Designing a nanobody against a HicB family antitoxin

A patch of protein that mixes greasy side chains with charged ones poses a chemical problem: a binder must cover the hydrocarbon without stranding a charge away from water. The target here, a type II toxin-antitoxin system HicB family antitoxin from Pseudomonadota, presents such a patch across its strands and loops. All structures and outcomes below are computed, with predictions standing in for measured affinities.

Target sequence: MNTMNYHGYTARLAYDERGHIFIGRVLGLRAPITFYAQTVEGLRVQFHAAIDSYLSACLDRGIRPEEPISGRVQLRLAPEMHGAVRVAAQTARKTVNQWVCEVLGQALRG

Starting nanobody: EVQLVESGGGVVQPGGSLRLSCVASRIGFALEVVAWYRQTPGNQRDWLATIFPDGNTMYADSVKGRFTVSRDNAKNTVYLQMNSLRPEDTALYYCRDIFDDYWGQGTLVTVSS

Predicted complex (target, then binder):
Amino acid sequence: MNTMNYHGYTARLAYDERGHIFIGRVLGLRAPITFYAQTVEGLRVQFHAAIDSYLSACLDRGIRPEEPISGRVQLRLAPEMHGAVRVAAQTARKTVNQWVCEVLGQALRG
Amino acid sequence: EVQLVESGGGVVQPGGSLRLSCVASRIGFALEVVAWYRQTPGNQRDWLATIFPDGNTMYADSVKGRFTVSRDNAKNTVYLQMNSLRPEDTALYYCRDIFDDYWGQGTLVTVSS
């Protein structure tokens, strides 16, 4: 997956080959932030501008900007599931975090 | 699974007009960056126009001035207004949500004298 990063925010990138345009979407925000350009460098400029504009608007309105995606998730598991996950990870000779991440990755692919 | 649904195709005389619509099959799925394409038999799908969530638009040179893409975010619908239609505009027309890569099944437009 192609991405760009700026000020802790991550954008997912796509290229529409038929339309000859690069487009981007900032991840993890409730309000959609999209941007586009005909070159990768132009796309980076538009990404930075979009984030700068978002942060400036939040400051002007006294609103706390939404946090960028950190990669950290806190889960609350039923005790039975927690035990089963621990055993599965141990059997695979992995940490719980490693095992869970692999399972999530598989689920997201398919 | 989300699919897009095109509608509004039909048979029209040269010089006529049609308005196509594009909606998502799932309630709650918000269309974002949507593009229109068309395909004739034996050819690849040709890009026609793109509309962004902010309302900005892009057009292929072949349709600029004749086709207009627009959106109604309250109805979660994207439109393609086709004016001054020509026989060479006869094709199967598709919409696509670019980021999620959802396509419709197409709506047929036939321009015949």
């Amino acid at each position: 997956m192609n991405t760009m990063n700026y000020h802790g925010y991550t954008a997912r990138l796509a290229y529409d080959e038929r339309g000859h345009i690069f487009i981007g979407r900032v991840l993890g925000l409730r309000a959609p932030i999209t941007f586009y350009a005909q070159t990768v460098e132009g796309l980076r400029v538009q990404f930075h501008a979009a984030i700068d504009s978002y942060l400036s608007a939040c400051l002007d309105r006294g609103i706390r900007p939404e946090e960028p995606i950190s990669g950290r998730v806190q889960l609350r598991l039923a005790p039975e599931m927690h035990g089963a996950v621990r055993v599965a990870a141990q059997t695979a000779r992995k940490t719980v975090n490693q095992w869970v991440c692999e399972v999530l990755g598989q689920a997201l692919r398919g | 699974e989300v699919q897009l649904v095109e509608s509004g195709g039909g048979v029209v005389q040269p010089g006529g007009s049609l308005r196509l619509s594009c909606v998502a099959s799932r309630i709650g799925f918000a269309l974002e960056v949507v593009a229109w394409y068309r395909q004739t038999p034996g050819n690849q799908r040709d890009w026609l126009a793109t509309i962004f969530p902010d309302g900005n638009t892009m057009y292929a040179d072949s349709v600029k001035g004749r086709f207009t893409v627009s959106r109604d975010n309250a109805k979660n619908t994207v439109y393609l207004q086709m004016n001054s239609l020509r026989p060479e505009d006869t094709a199967l027309y598709y919409c696509r949500d670019i980021f999620d890569d959802y396509w419709g099944q197409g709506t047929l437009v036939t321009v015949s004298s």

Numbering runs sequentially along each chain and follows no antibody scheme. Each candidate is made from the baseline, the best design so far, and compared with it.

At the start, the binder's CDR3 lays Ile98 and Phe99 over the target's Ile23, while CDR2 meets target Ile21 and Tyr36. Binder Glu32 and Asp100 form salt bridges with target Arg25, and binder Arg96 forms one with target Asp16. Framework residues Tyr37, Arg45 and Trp47 gather around target Arg18.

Scoring of F99P against the target places it below the baseline in predicted binding. The binder's Phe99 spreads across target Arg12, Leu13, Ala14, Ile23, Gly24 and Arg25, and its backbone hydrogen-bonds to Arg12. The variant cannot be placed reliably. Proline lacks a backbone NH and restricts the loop, either of which might disturb that bond.

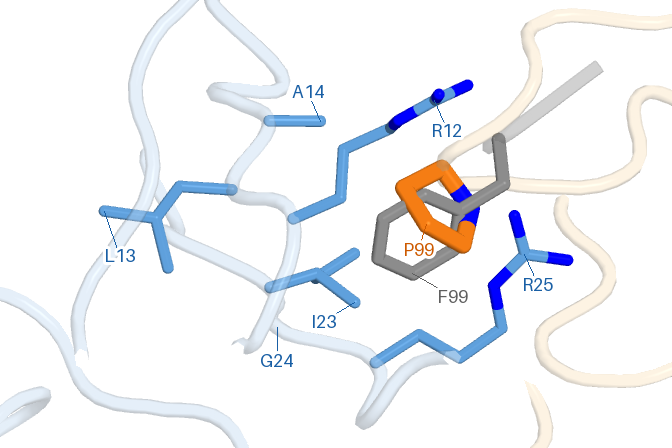
F99P beside target Arg12, Ile23 and Arg25, with the old side chain gray, the new one orange and target residues blue. The close-ups each come from a single predicted structure, whose polar contacts are dashed; the text goes by what most predictions agree on, which may be fewer bonds.

Once F99V is in the sequence, affinity is expected to be lower. No dependable complex emerges. Valine keeps the NH, but its short, branched side chain probably cannot span the target from Arg12 to Arg25 as the ring does.

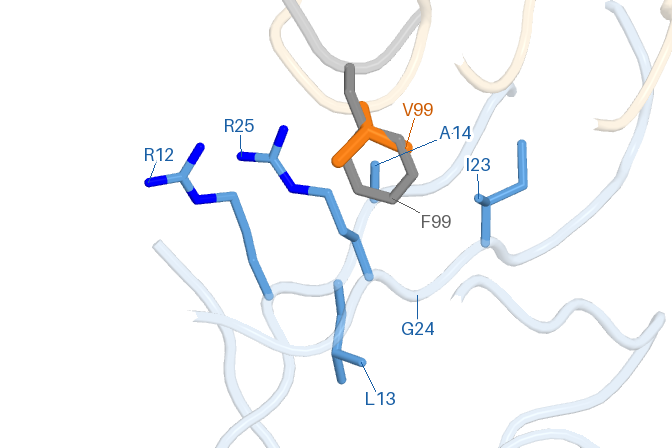
F99V near target Ala14, Ile23 and Arg25.

Predicted engagement of the target by the F99G, D100Y variant wanes sharply. Glycine removes the ring, and tyrosine removes the CDR3 charge that pairs with target Arg25. The binding geometry becomes uncertain, and either loss could be responsible.

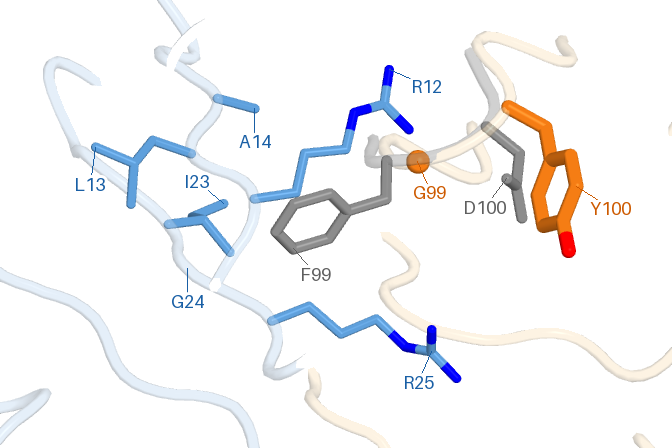
F99G and D100Y with target Arg12, Ile23 and Arg25.

Together, E32A, D54G and F99N render the binder much less potent in the prediction. CDR1 gives up its salt bridge to target Arg25, and a small amide replaces the CDR3 ring, while Asp54 in CDR2 has no stable contact to lose. The model settles on no arrangement, and the effects cannot be separated.

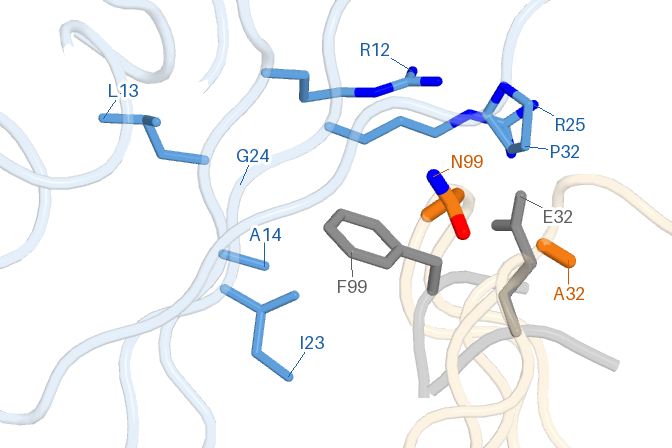
F99N and E32A among target Arg12, Ile23, Arg25 and Pro32.

Let's talk about P53G, D54S and I98V. The combination hurts predicted binding and leaves the docking uncertain. In the baseline, binder Pro53 only grazes target Thr34, whereas Ile98 rests against target Asp16 and Ile23. Valine may fill that space less well, or glycine may loosen CDR2.

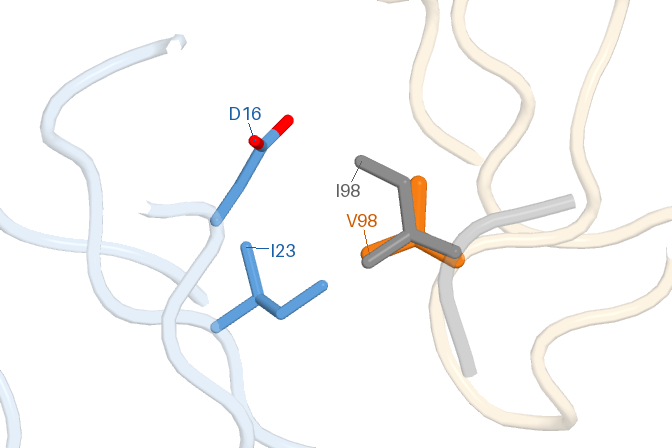
I98V beside target Asp16 and Ile23.

Benchmarked against the baseline, the E32D, M58L variant ranks higher for predicted binding. The shorter Asp32 keeps the salt bridge to target Arg25. In CDR2, Leu58 retains methionine's contact with target Ile21 and adds Tyr36, a plausible fit for a branched hydrocarbon. Binder Pro53 also gains contact with target Pro32, although Asn56 loses its hydrogen bond to target Tyr36 and Asp100 leaves Arg25. Neither mutation can take sole credit, and both enter the baseline.

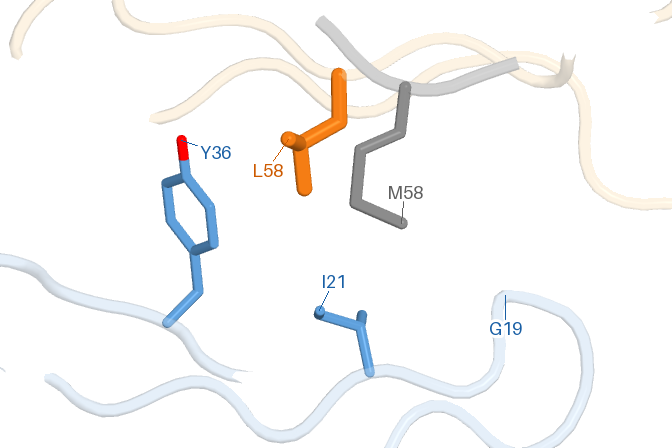
M58L with target Gly19, Ile21 and Tyr36.

Scoring puts D54G, R96K and F99L below this new baseline for predicted binding. In CDR3, Lys96 fails to keep arginine's salt bridge to target Asp16, perhaps for lack of reach. Leu99 holds the backbone bond to target Arg12 but no longer nestles against Arg12 or Gly24, and Gly54 gives up a faint touch on target Pro32 and Thr34. Any of these losses could contribute.

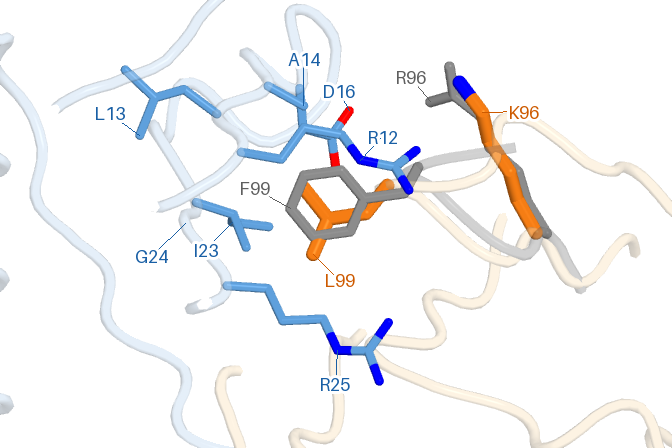
F99L and R96K near target Arg12, Asp16, Ile23 and Arg25.

Once D32E, F99Y and D100E are in the sequence, affinity is predicted to be far lower. Yet Glu32 still pairs with target Arg25, and Glu100 pairs with target Arg12, as Asp100 does in this baseline. Tyr99 loses target Leu13 but adds hydrogen bonds to the backbone of Gly24 and Arg25. These contacts do not explain so large a drop.

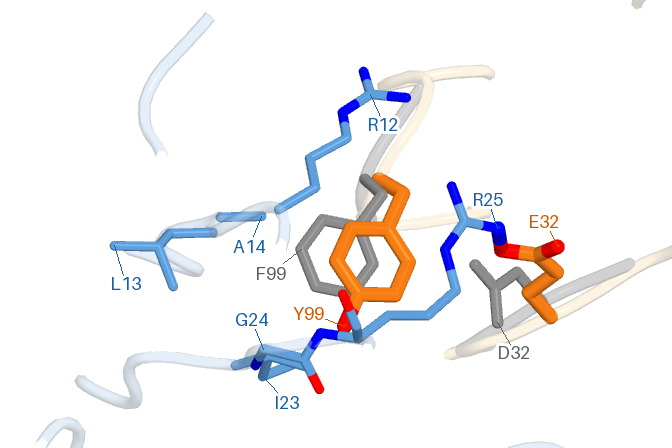
F99Y and D32E near target Arg12, Gly24 and Arg25, with the old binder overlaid on the new pose.

Modelled engagement by the D32E, P53D, L58M variant weakens. Asp53 adds a salt bridge to target Arg25, Glu32 now reaches both Arg12 and Arg25, and Met58 keeps leucine's partners. However, binder Ile98 loses target Ile23. The extra charge pairs may not repay that lost hydrophobic contact and the cost of shedding water.

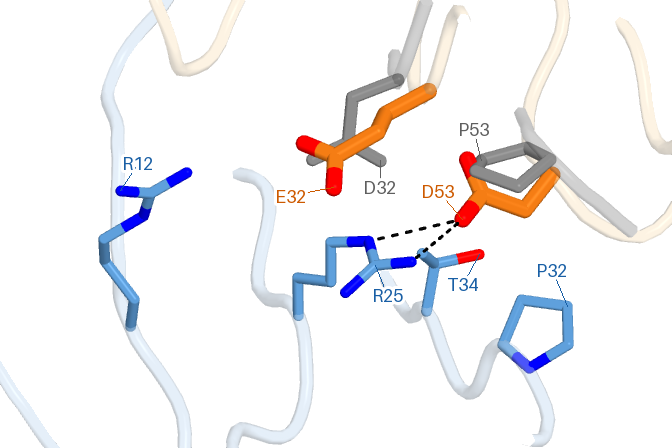
P53D and D32E with target Arg12, Arg25, Pro32 and Thr34.

On its own, F99Y renders the binder less potent in the model. Tyrosine keeps most of phenylalanine's contacts, loses target Gly24, and hydrogen-bonds to the backbone of target Arg12 and Arg25. The only chemical difference is a hydroxyl, so accommodating it may cost more than its bonding returns.

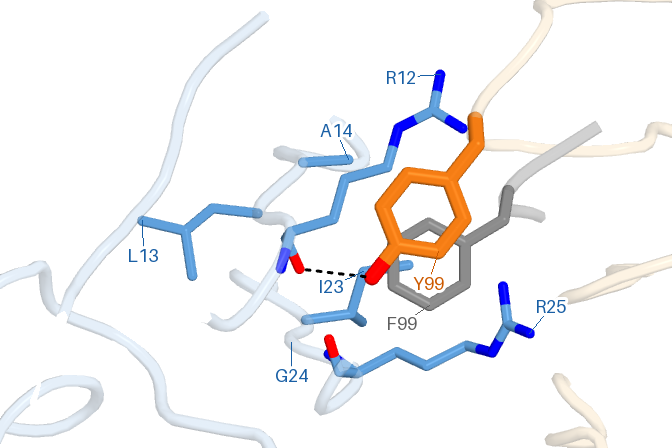
F99Y against target Arg12, Ile23, Gly24 and Arg25.

Let's talk about D54N, R96V and F99R. They hurt predicted binding badly, and no trustworthy pose remains. Valine cannot form a salt bridge with target Asp16, and Arg99 would bring positive charge between target Arg12 and Arg25. Both are plausible causes, while Asn54 alters only a marginal contact.

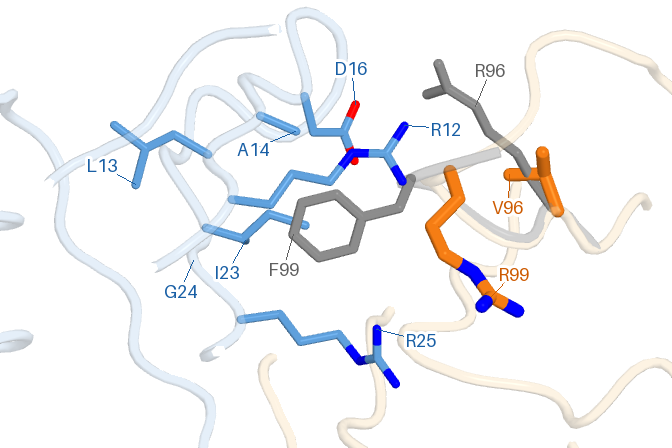
F99R and R96V near target Arg12, Asp16 and Arg25, with the variant overlaid on the earlier pose.

Benchmarked against the baseline, P53L ranks about equally for predicted binding. Leucine keeps proline's contact with target Pro32 but loses Thr34, while binder Asp54 settles against Pro32. The exchange looks roughly even, and the baseline keeps its proline.

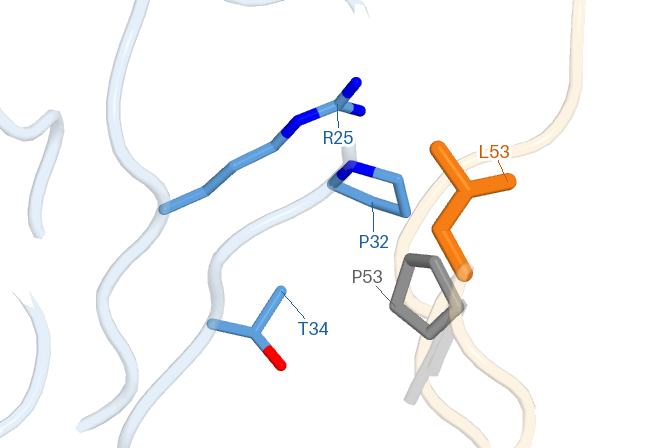
P53L with target Arg25, Pro32 and Thr34.

Scoring of D54E places it above the baseline in predicted binding. Binder Asp54 merely brushes target Pro32 and Thr34. Glutamate lies against Thr34 and hydrogen-bonds to both its side chain and its backbone. The extra methylene apparently brings the same carboxylate within reach of partners on that strand. This single mutation is carried forward.

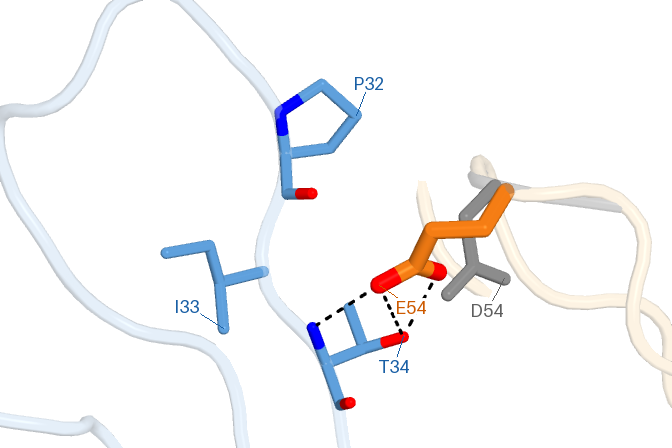
D54E beside target Pro32, Ile33 and Thr34.

Once F29Y, D32E and F99E are in the sequence, affinity is expected to be higher. Glu99 gives up the ring's contacts with target Leu13, Ala14, Ile23 and Gly24, but keeps the backbone bond to Arg12, lies along Arg12 and Arg25, and forms a salt bridge with Arg25. Binder Glu32 still touches that arginine without the salt bridge Asp32 makes, and position 29 in CDR1 has no lasting target contact before or after. An acid between arginines is an appealing explanation, though it is not isolated here. All three mutations join the baseline.

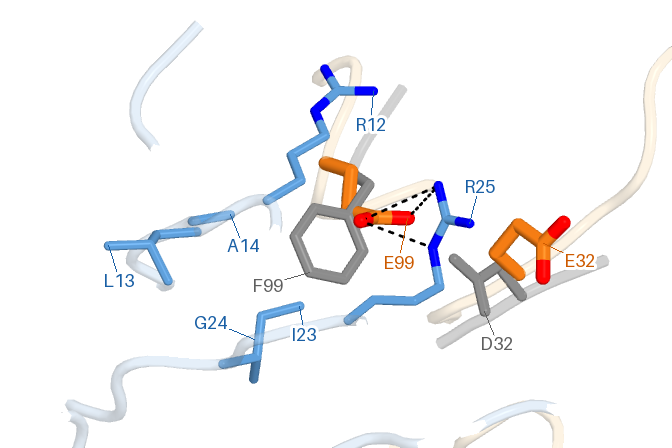
F99E and D32E near target Arg12, Ile23 and Arg25.

Engagement by the R26Y, I98L variant falls steeply in the prediction, which yields no reliable complex. Binder Arg26 in CDR1 has no consistent target partner, whereas Ile98 sits against target Asp16 and Ile23. Leucine's different branching may fit poorly there, but an indirect effect of Tyr26 remains possible.

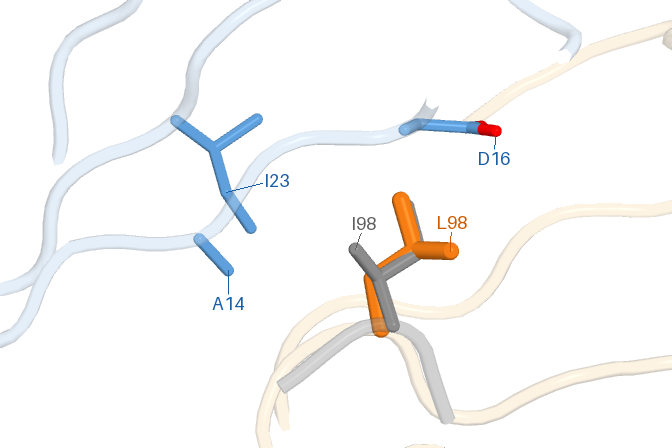
I98L near target Ala14, Asp16 and Ile23, with the variant overlaid on the earlier pose.

E99Y renders the binder far less potent by prediction. Tyrosine regains the broad contact with target Leu13, Ala14, Ile23 and Gly24, and hydrogen-bonds to the backbone of Arg12, Gly24 and Arg25. It loses glutamate's salt bridge to Arg25, which binder Glu32 takes over, and binder Tyr37 lies less closely against target Asp16. This isolated change suggests that a well-placed charge at 99 is worth more than tyrosine's wider coverage.

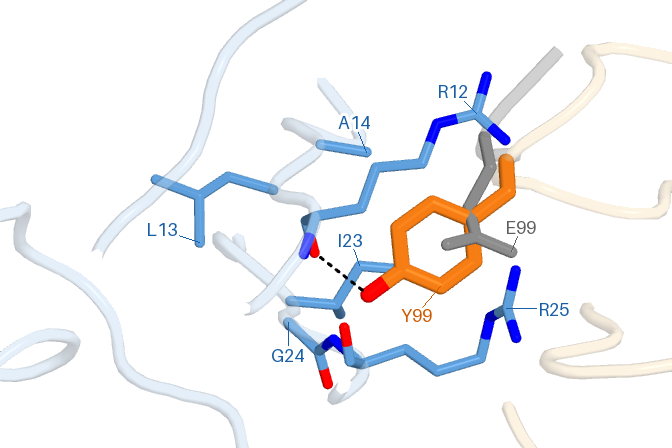
E99Y among target Arg12, Ile23, Gly24 and Arg25.

The best design overall is therefore the baseline formed by adding F29Y, D32E and F99E. It differs from the start by F29Y, D54E, M58L and F99E, with position 32 back at glutamate. Its predicted binding is far better than the start's, and its interface is modelled with confidence.

Final nanobody: EVQLVESGGGVVQPGGSLRLSCVASRIGYALEVVAWYRQTPGNQRDWLATIFPEGNTLYADSVKGRFTVSRDNAKNTVYLQMNSLRPEDTALYYCRDIEDDYWGQGTLVTVSS

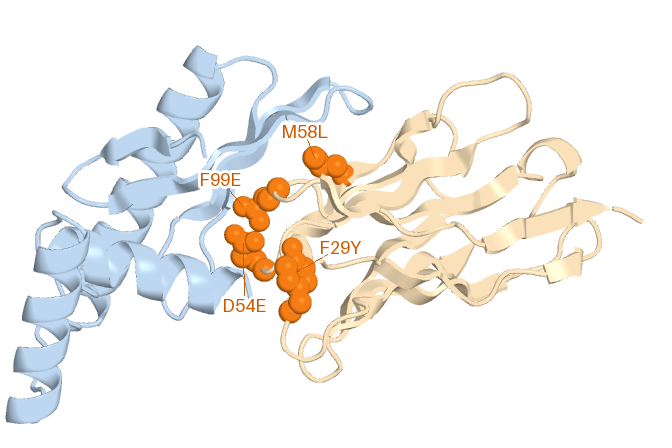
The final complex, with the target pale blue, the binder pale orange and side chains that differ from the start as orange spheres.

The predictions favor a binder that meets the target's arginines with well-placed acids: Glu99 paired with target Arg25, and Asp100 with target Arg12. They also favor glutamate over aspartate at binder position 54, where it reaches target Thr34. Hydrophobic contact comes from binder Val33, Phe52 and Ile98 around target Ile23, and from Phe52 and Leu58 against target Tyr36. Binder Arg96 and Tyr37 hold target Asp16, while the framework surrounds target Arg18. Binder position 53 tolerates proline or leucine.

At binder position 99, the predictions disfavor proline, valine and tyrosine. Candidates with glycine, asparagine, leucine or arginine there also fall behind, as do those replacing Arg96 or Ile98, though always alongside other mutations. Adding salt bridges or hydrogen bonds does not reliably help, so the predictions favor polar groups that reach their partners while leaving the surrounding fit intact.